Engineer: The target is a DUF4231 domain-containing protein from Bradyrhizobium, or possibly one domain of it.

Its sequence is: MADGQSCDTGAEFVARTLSDALRWSRNGQKLWSFANHGSTVCVVVFSATAAVLSQTNASILNQDPKTLATVLSLCVTILSTVQSKLGFERKWVANRMTHSALNRLLIDEKTGADVQDIKEKLKTILDAHDRAVAATGG

The starting design, a 67-residue minibinder, is: SEEELDEAMDELEKTLAEAIKEIISAILEGKPKSEILKIVLKNFLKVVSALVKGIEAGEEVQAEAHN

Co-folded model of the target and the binder:
Amino acid sequence: MADGQSCDTGAEFVARTLSDALRWSRNGQKLWSFANHGSTVCVVVFSATAAVLSQTNASILNQDPKTLATVLSLCVTILSTVQSKLGFERKWVANRMTHSALNRLLIDEKTGADVQDIKEKLKTILDAHDRAVAATGG
Amino acid sequence: SEEELDEAMDELEKTLAEAIKEIISAILEGKPKSEILKIVLKNFLKVVSALVKGIEAGEEVQAEAHN
Repeated sequence: MADGQSCDTGAEFVARTLSDALRWSRNGQKLWSFANHGSTVCVVVFSATAAVLSQTNASILNQDPKTLATVLSLCVTILSTVQSKLGFERKWVANRMTHSALNRLLIDEKTGADVQDIKEKLKTILDAHDRAVAATGG
Repeated sequence: SEEELDEAMDELEKTLAEAIKEIISAILEGKPKSEILKIVLKNFLKVVSALVKGIEAGEEVQAEAHN
């Protein structure tokens, strides 16, 4: 078991843990970037449609553009509230910052930094990520 | 799985494109207001559903990587 070629069984575990963290933080960055930008595009399109309709002269078409604009504005409000309440942008930023910090740590790991130092920095990065995602500090 | 996340994200993009096209088409064709409202509401619900599905799939992938 330990009589093999390496006394760095802990270093291999740390390397795998770092690699796994890099992967899930990149996946999280992609997910929340898509959620944030997707919902934002929807808000912009619905808002622009509502604005165009609110400028339409009802006397020309015998229509009430206010009702259409009101429904679209309600959709915008609901989508914006969901986006804000679920914290898409906050989660996107948290995963981006975590991924960046992990990349810096990867450089240290690949250049032979002390395993204890890498382990402590990794714990610090993961703790900071958990606080950022939890959104308790507002 | 990663394939489920990719499929959900592709579905959201497709749903967004179809929503924009259908709403703009209905307006340019001069369809009745009640028809345009139905189209807007239907597509809004489809977009929200696709977004929720993508988030659920993404959270599942992230949880698997964490274990």

What does the site look like?

Analyst: It is a helical, largely hydrophobic surface, including target W24, L31, F34, C42, F46 and L68, and the binder lays two helices against it. All structures and outcomes here are computed, and none has been confirmed by experiment. Each step is compared with the incumbent, the best design so far.

Engineer: The first step is G54Y, in binder helix 2, where the glycine grazes target L31. What's the binding outcome?

Analyst: A predicted reduction. The variant has no reliable pose, so its contacts are unknown. There may be too little room for a ring here.

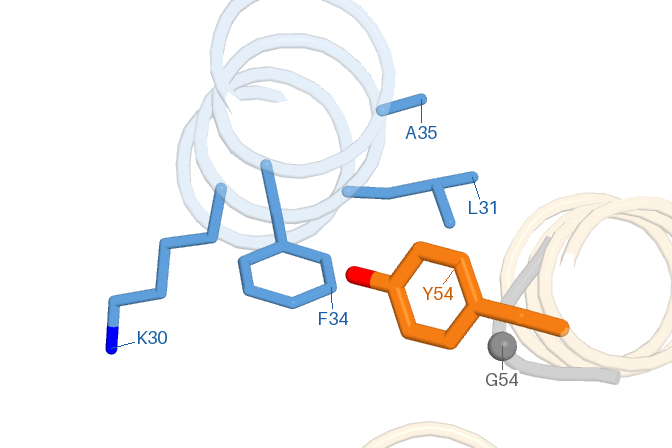
G54Y is shown with the old side chain in gray, the new one in orange, and target K30, L31, F34 and A35 in blue. Here and below, any dashes link polar atoms that lie close in one sampled model; the text goes by what most predictions agree on, which may be fewer bonds.

Engineer: Binder K33, in helix 2, rests against target L68. What consequence does K33R have for binding?

Analyst: Essentially none is predicted, so lysine stays. Arginine forms a salt bridge with target D64 and leans on T67, perhaps exchanging one contact for others of similar worth.

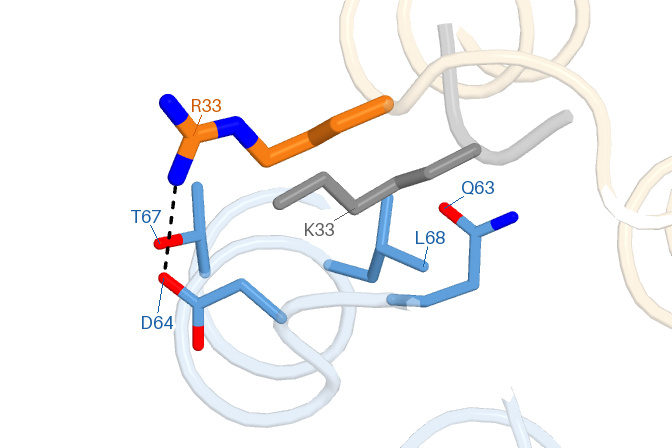
K33R is shown with target Q63, D64, T67 and L68.

Engineer: Binder F44, in helix 2, sits among target F46, C75, I78 and L79. Does F44W make a better or a worse binder?

Analyst: A worse one in the prediction, with no dependable placement on the target. The larger indole probably fits this hydrophobic patch less well than a phenyl ring.

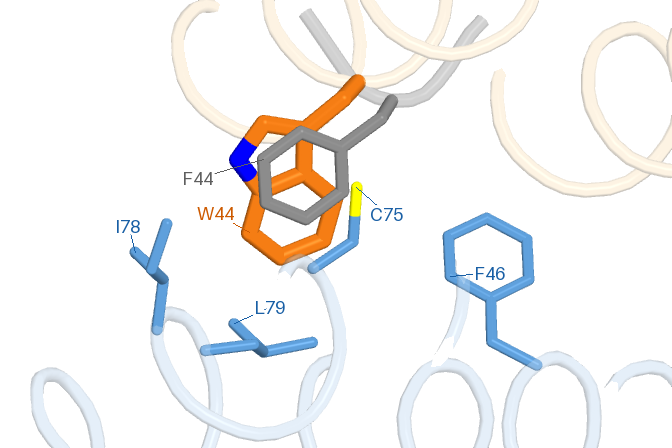
F44W is shown with target F46, C75, I78 and L79.

Engineer: G58S replaces a helix 2 glycine that just reaches target L31. What's the outcome?

Analyst: A reduction in predicted binding, and the pose is uncertain. Even a small side chain may crowd this spot, and a hydroxyl is a poor partner for leucine.

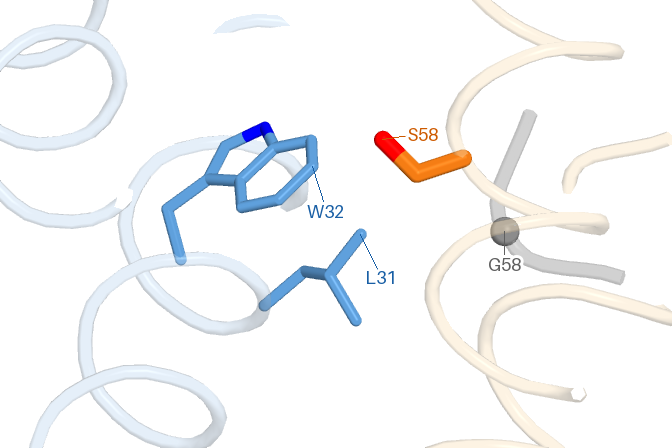
G58S is shown with target L31 and W32.

Engineer: Binder L5, in helix 1, has no consistent contact with the target. What does L5M do to binding?

Analyst: Predicted binding becomes stronger, and L5M enters the incumbent. Methionine lies against target F34, probably because its unbranched chain reaches farther. Binder L12, I27 and Q62 gain contacts with target C42, L68 and W24 respectively, while binder I55 leaves target W32.

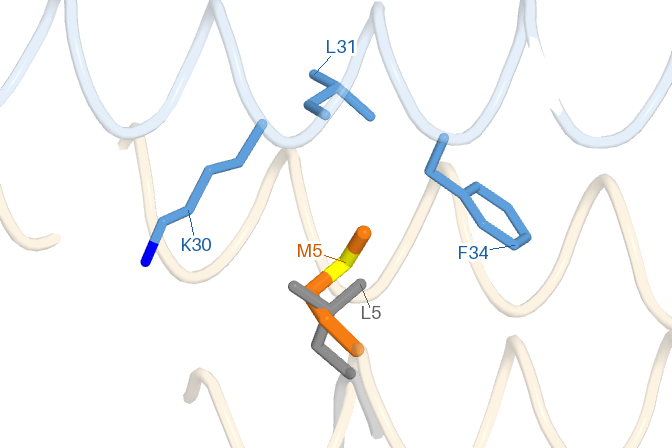
L5M is shown with target K30, L31 and F34, with the old binder laid onto the new pose.

Engineer: Binder V40, in helix 2, now brushes target V71 and C75. Is the binder better or worse with V40A?

Analyst: Far worse, by prediction, with no trustworthy pose. Such light contacts don't explain so large a loss, though valine may help support this arrangement of the helices.

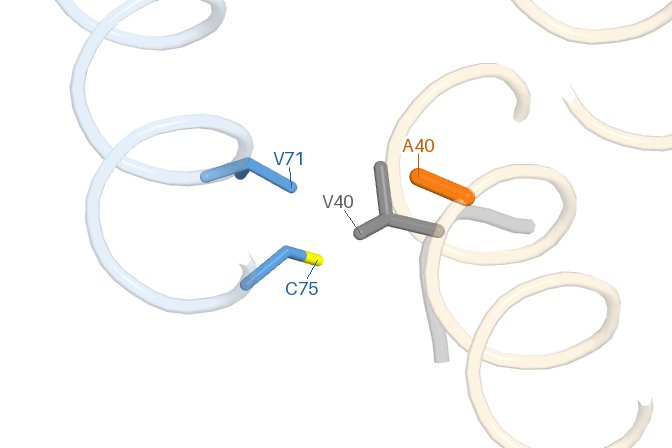
V40A is shown with target V71 and C75.

Engineer: Binder I24, in helix 1, makes glancing contact with target T49. What's the outcome of I24L?

Analyst: A reduction in computed binding, and the binder's placement is unresolved. The two residues are equal in size, so the position of the branch may matter.

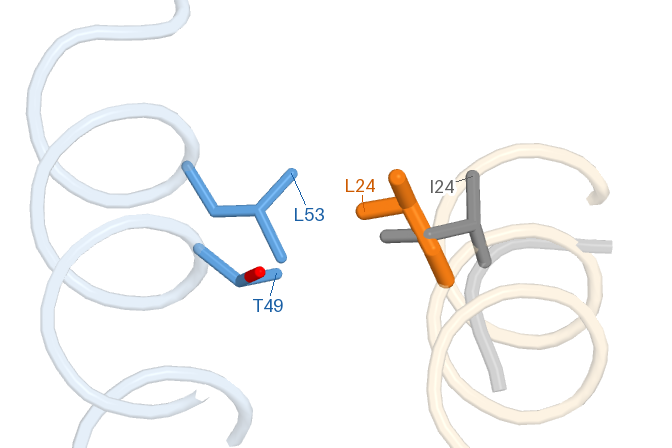
I24L is shown with target T49 and L53, with the variant laid onto the earlier design's pose.

Engineer: Binder L12, in helix 1, lies against target F34, G38 and C42. What consequence does L12F have?

Analyst: Predicted binding becomes much stronger, so L12F joins L5M in the incumbent. The ring keeps the same partners and plausibly fills more of the space over target G38, which has no side chain. The pose also shifts. Binder E2 moves its salt bridge from target K30 to R23, and both touches and hydrogen-bonds to N27. Binder M5 leaves target F34, and binder L16 leaves target C42.

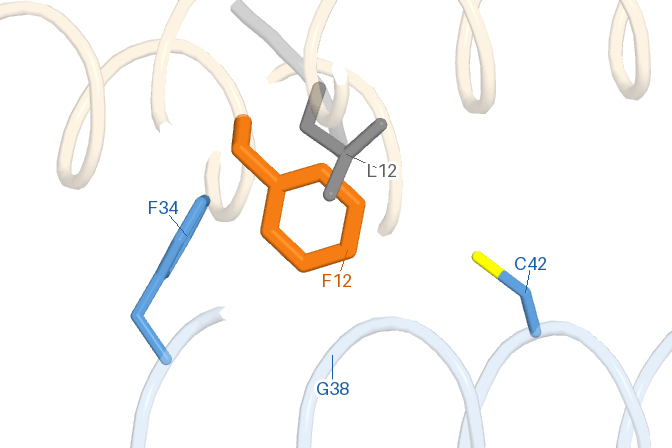
L12F is shown with target F34, G38 and C42.

Engineer: Binder M5 now rests on target N27 and K30. Does M5Y give a better or a worse binder?

Analyst: A far worse one is predicted. Tyrosine presses against target K30 and L31 and hydrogen-bonds to their backbone, but binder E2 loses its salt bridge to target R23 and its packing against N27. The rigid ring may disturb an arrangement that flexible methionine allows.

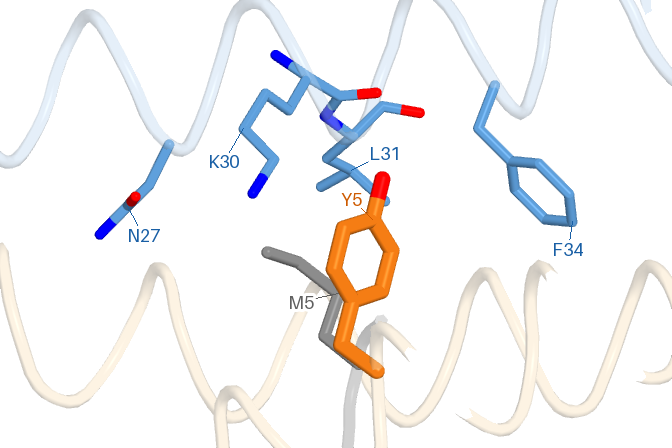
M5Y is shown with target N27, K30, L31 and F34.

Engineer: Binder I23, in helix 1, skims target F46 and T49. What's the binding outcome of I23V?

Analyst: No meaningful shift is predicted, and isoleucine stays. Valine still skims T49, while nearby contacts rearrange. The missing carbon seems to contribute little.

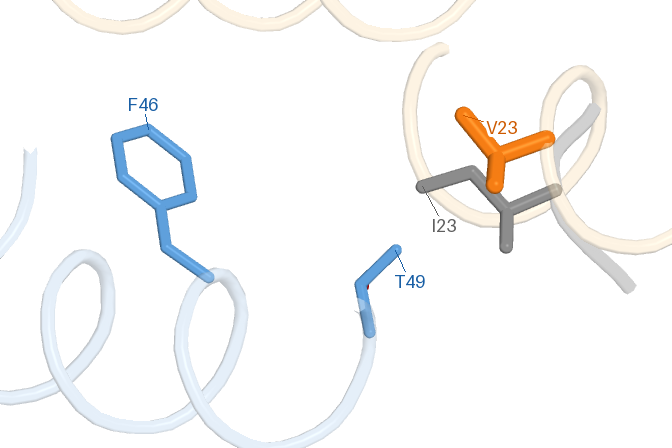
I23V is shown with target F46 and T49.

Engineer: Binder Q62, near the end of helix 2, leans on target N27. How does Q62M affect binding?

Analyst: Modelled binding is about the same, so glutamine stays. Methionine spreads across target W24, N27 and G28, but the broader contact apparently brings no net benefit.

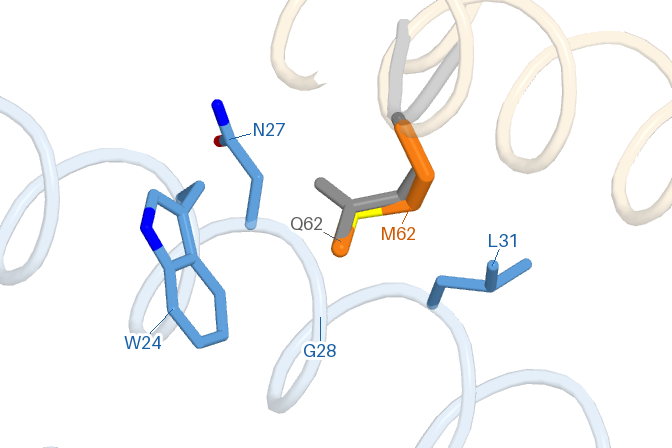
Q62M is shown with target W24, N27, G28 and L31.

Engineer: Binder G54 now lightly touches target L31 and F34. Is the binder better or worse with G54F?

Analyst: Far worse in the prediction, without a credible pose. Both phenylalanine and tyrosine lose ground here, which points to bulk more than to tyrosine's hydroxyl.

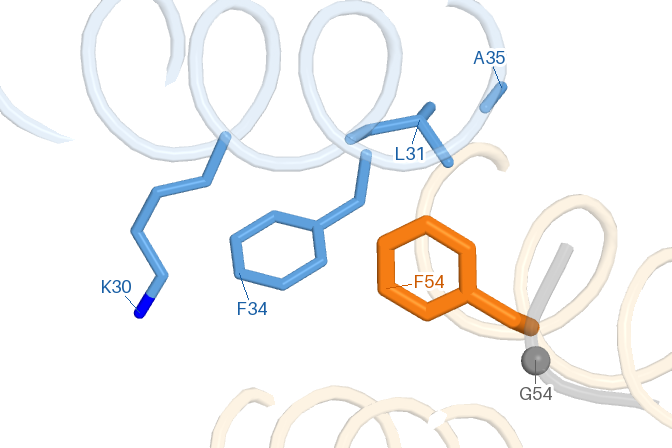
G54F is shown with target K30, L31, F34 and A35.

Engineer: Binder K33 now grazes target L53 and Q55. What's the outcome of K33Y?

Analyst: No real shift in predicted binding, so the incumbent stands. Tyrosine hydrogen-bonds to target T56 and lies against L61, D64 and P65. Given the similar result with arginine, this position looks tolerant.

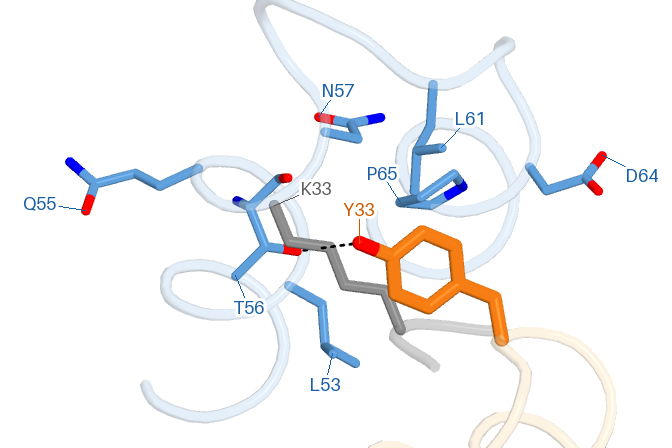
K33Y is shown with target L53, Q55, T56, L61, D64 and P65.

Engineer: Binder V40 sits against target F46, T49 and L72 in this incumbent. What consequence does V40A have?

Analyst: Predicted binding becomes stronger, and V40A is carried forward. Alanine only brushes those residues, while binder N43 gains target F46, and binder F44 and V47 gain target C42, which binder F12 loses. A smaller side chain may let helix 2 settle closer. The same substitution is far worse before L12F shifts the pose, so its value seems to depend on what it faces.

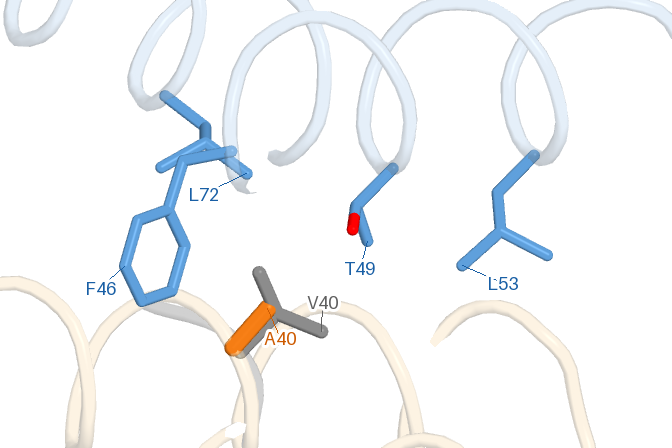
V40A is shown with target F46, T49, L53 and L72.

Engineer: Binder V47, in helix 2, nestles against target C42 and F46. Does V47L make a better or a worse binder?

Analyst: A worse one, as modelled. Although longer, leucine only grazes C42. Other contacts rearrange, with binder I20 leaving target V45, for example. The extra length may nudge the helices out of position.

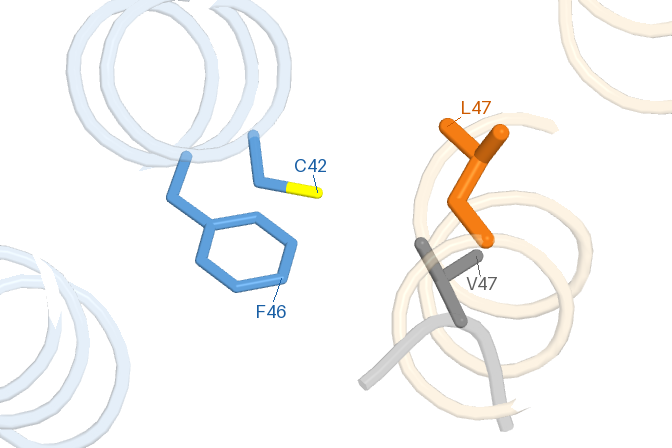
V47L is shown with target C42 and F46.

Engineer: Binder M9, in helix 1, lies along target K30 and F34. What's the binding outcome of M9Q?

Analyst: No meaningful shift is computed, and methionine stays. Glutamine keeps the F34 contact alone, suggesting that the one with K30 is dispensable.

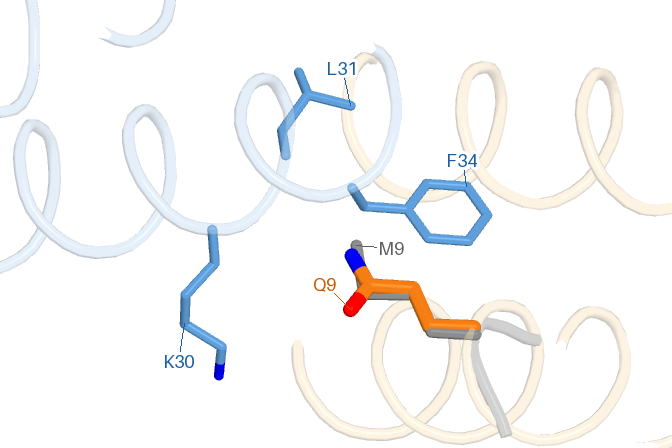
M9Q is shown with target K30, L31 and F34.

Engineer: Binder Q62 now hydrogen-bonds to the backbone of target W24. What does Q62M do to binding here?

Analyst: Predicted binding becomes much weaker. Methionine again covers target W24, N27 and G28, but the pose shifts, and binder M9, I20 and K33 lose target K30, V45 and L53 respectively. Its side chain cannot donate a hydrogen bond, which may explain why the substitution is costly now but neutral when glutamine merely rests on the target.

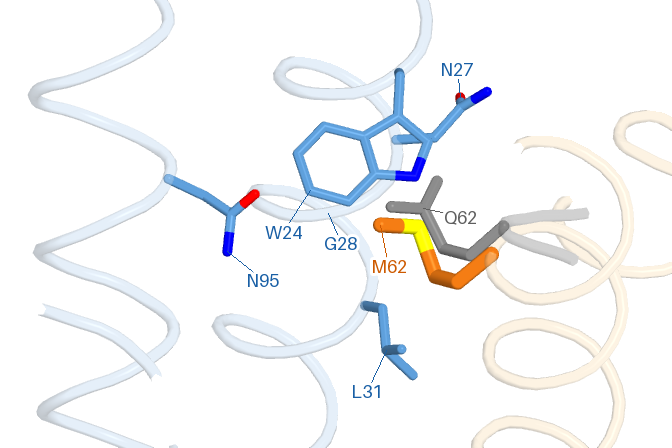
Q62M is shown with target W24, N27, G28, L31 and N95.

Engineer: Binder G58 still just reaches target L31. Is the binder better or worse with G58A?

Analyst: Far worse, by prediction. Alanine presses on L31, while binder E2 loses its contacts with target N27 and binder F44 loses target C42. As serine is also unfavorable, even a methyl group may hold the surfaces apart here.

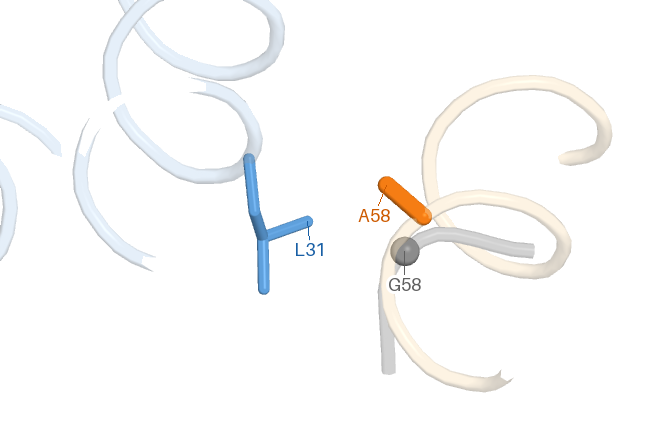
G58A is shown with target L31.

Engineer: Which design is best overall?

Analyst: The one carrying L5M, L12F and V40A. Its predicted binding is far better than the starting design's, and its interface is modelled with confidence.

Its sequence is: SEEEMDEAMDEFEKTLAEAIKEIISAILEGKPKSEILKIALKNFLKVVSALVKGIEAGEEVQAEAHN

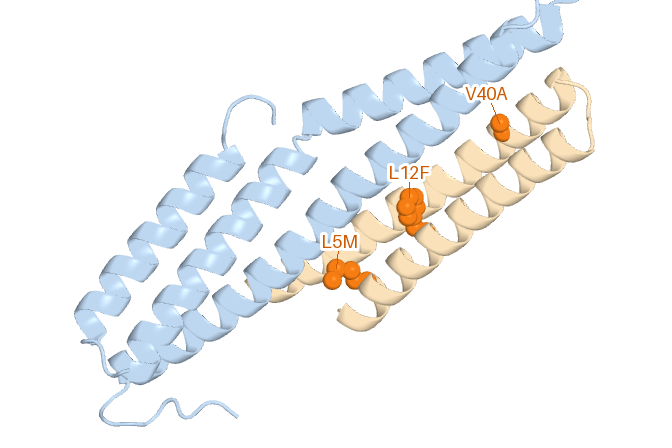
The whole final complex is shown with the target in pale blue, the binder in pale orange, and the side chains from L5M, L12F and V40A as orange spheres.

Engineer: What does this target want from a binder?

Analyst: The predictions favor a closely fitted hydrophobic face with polar contacts at one end. On binder helix 1, they favor phenylalanine at 12, over target F34 and G38, and flexible methionine at 5. Nearby, binder E2 and D6 form salt bridges with target R23 and K30.

On helix 2, binder L37, F44, L51 and I55 supply broad hydrophobic packing. Phenylalanine is preferred to tryptophan at 44, and valine to leucine at 47, both beside target C42 and F46. In the final pose, the predictions also favor small alanine at 40 and glutamine at 62, bonded to the backbone of target W24. Binder positions 9, 23 and 33 tolerate the substitutions tried.

They disfavor rings at binder positions 5 and 54, leucine at 24, and even small side chains at 58. Glycine is preferred at both 54 and 58, where the binder passes target L31. An added contact is no guarantee of better predicted binding, especially when contacts elsewhere are lost with it.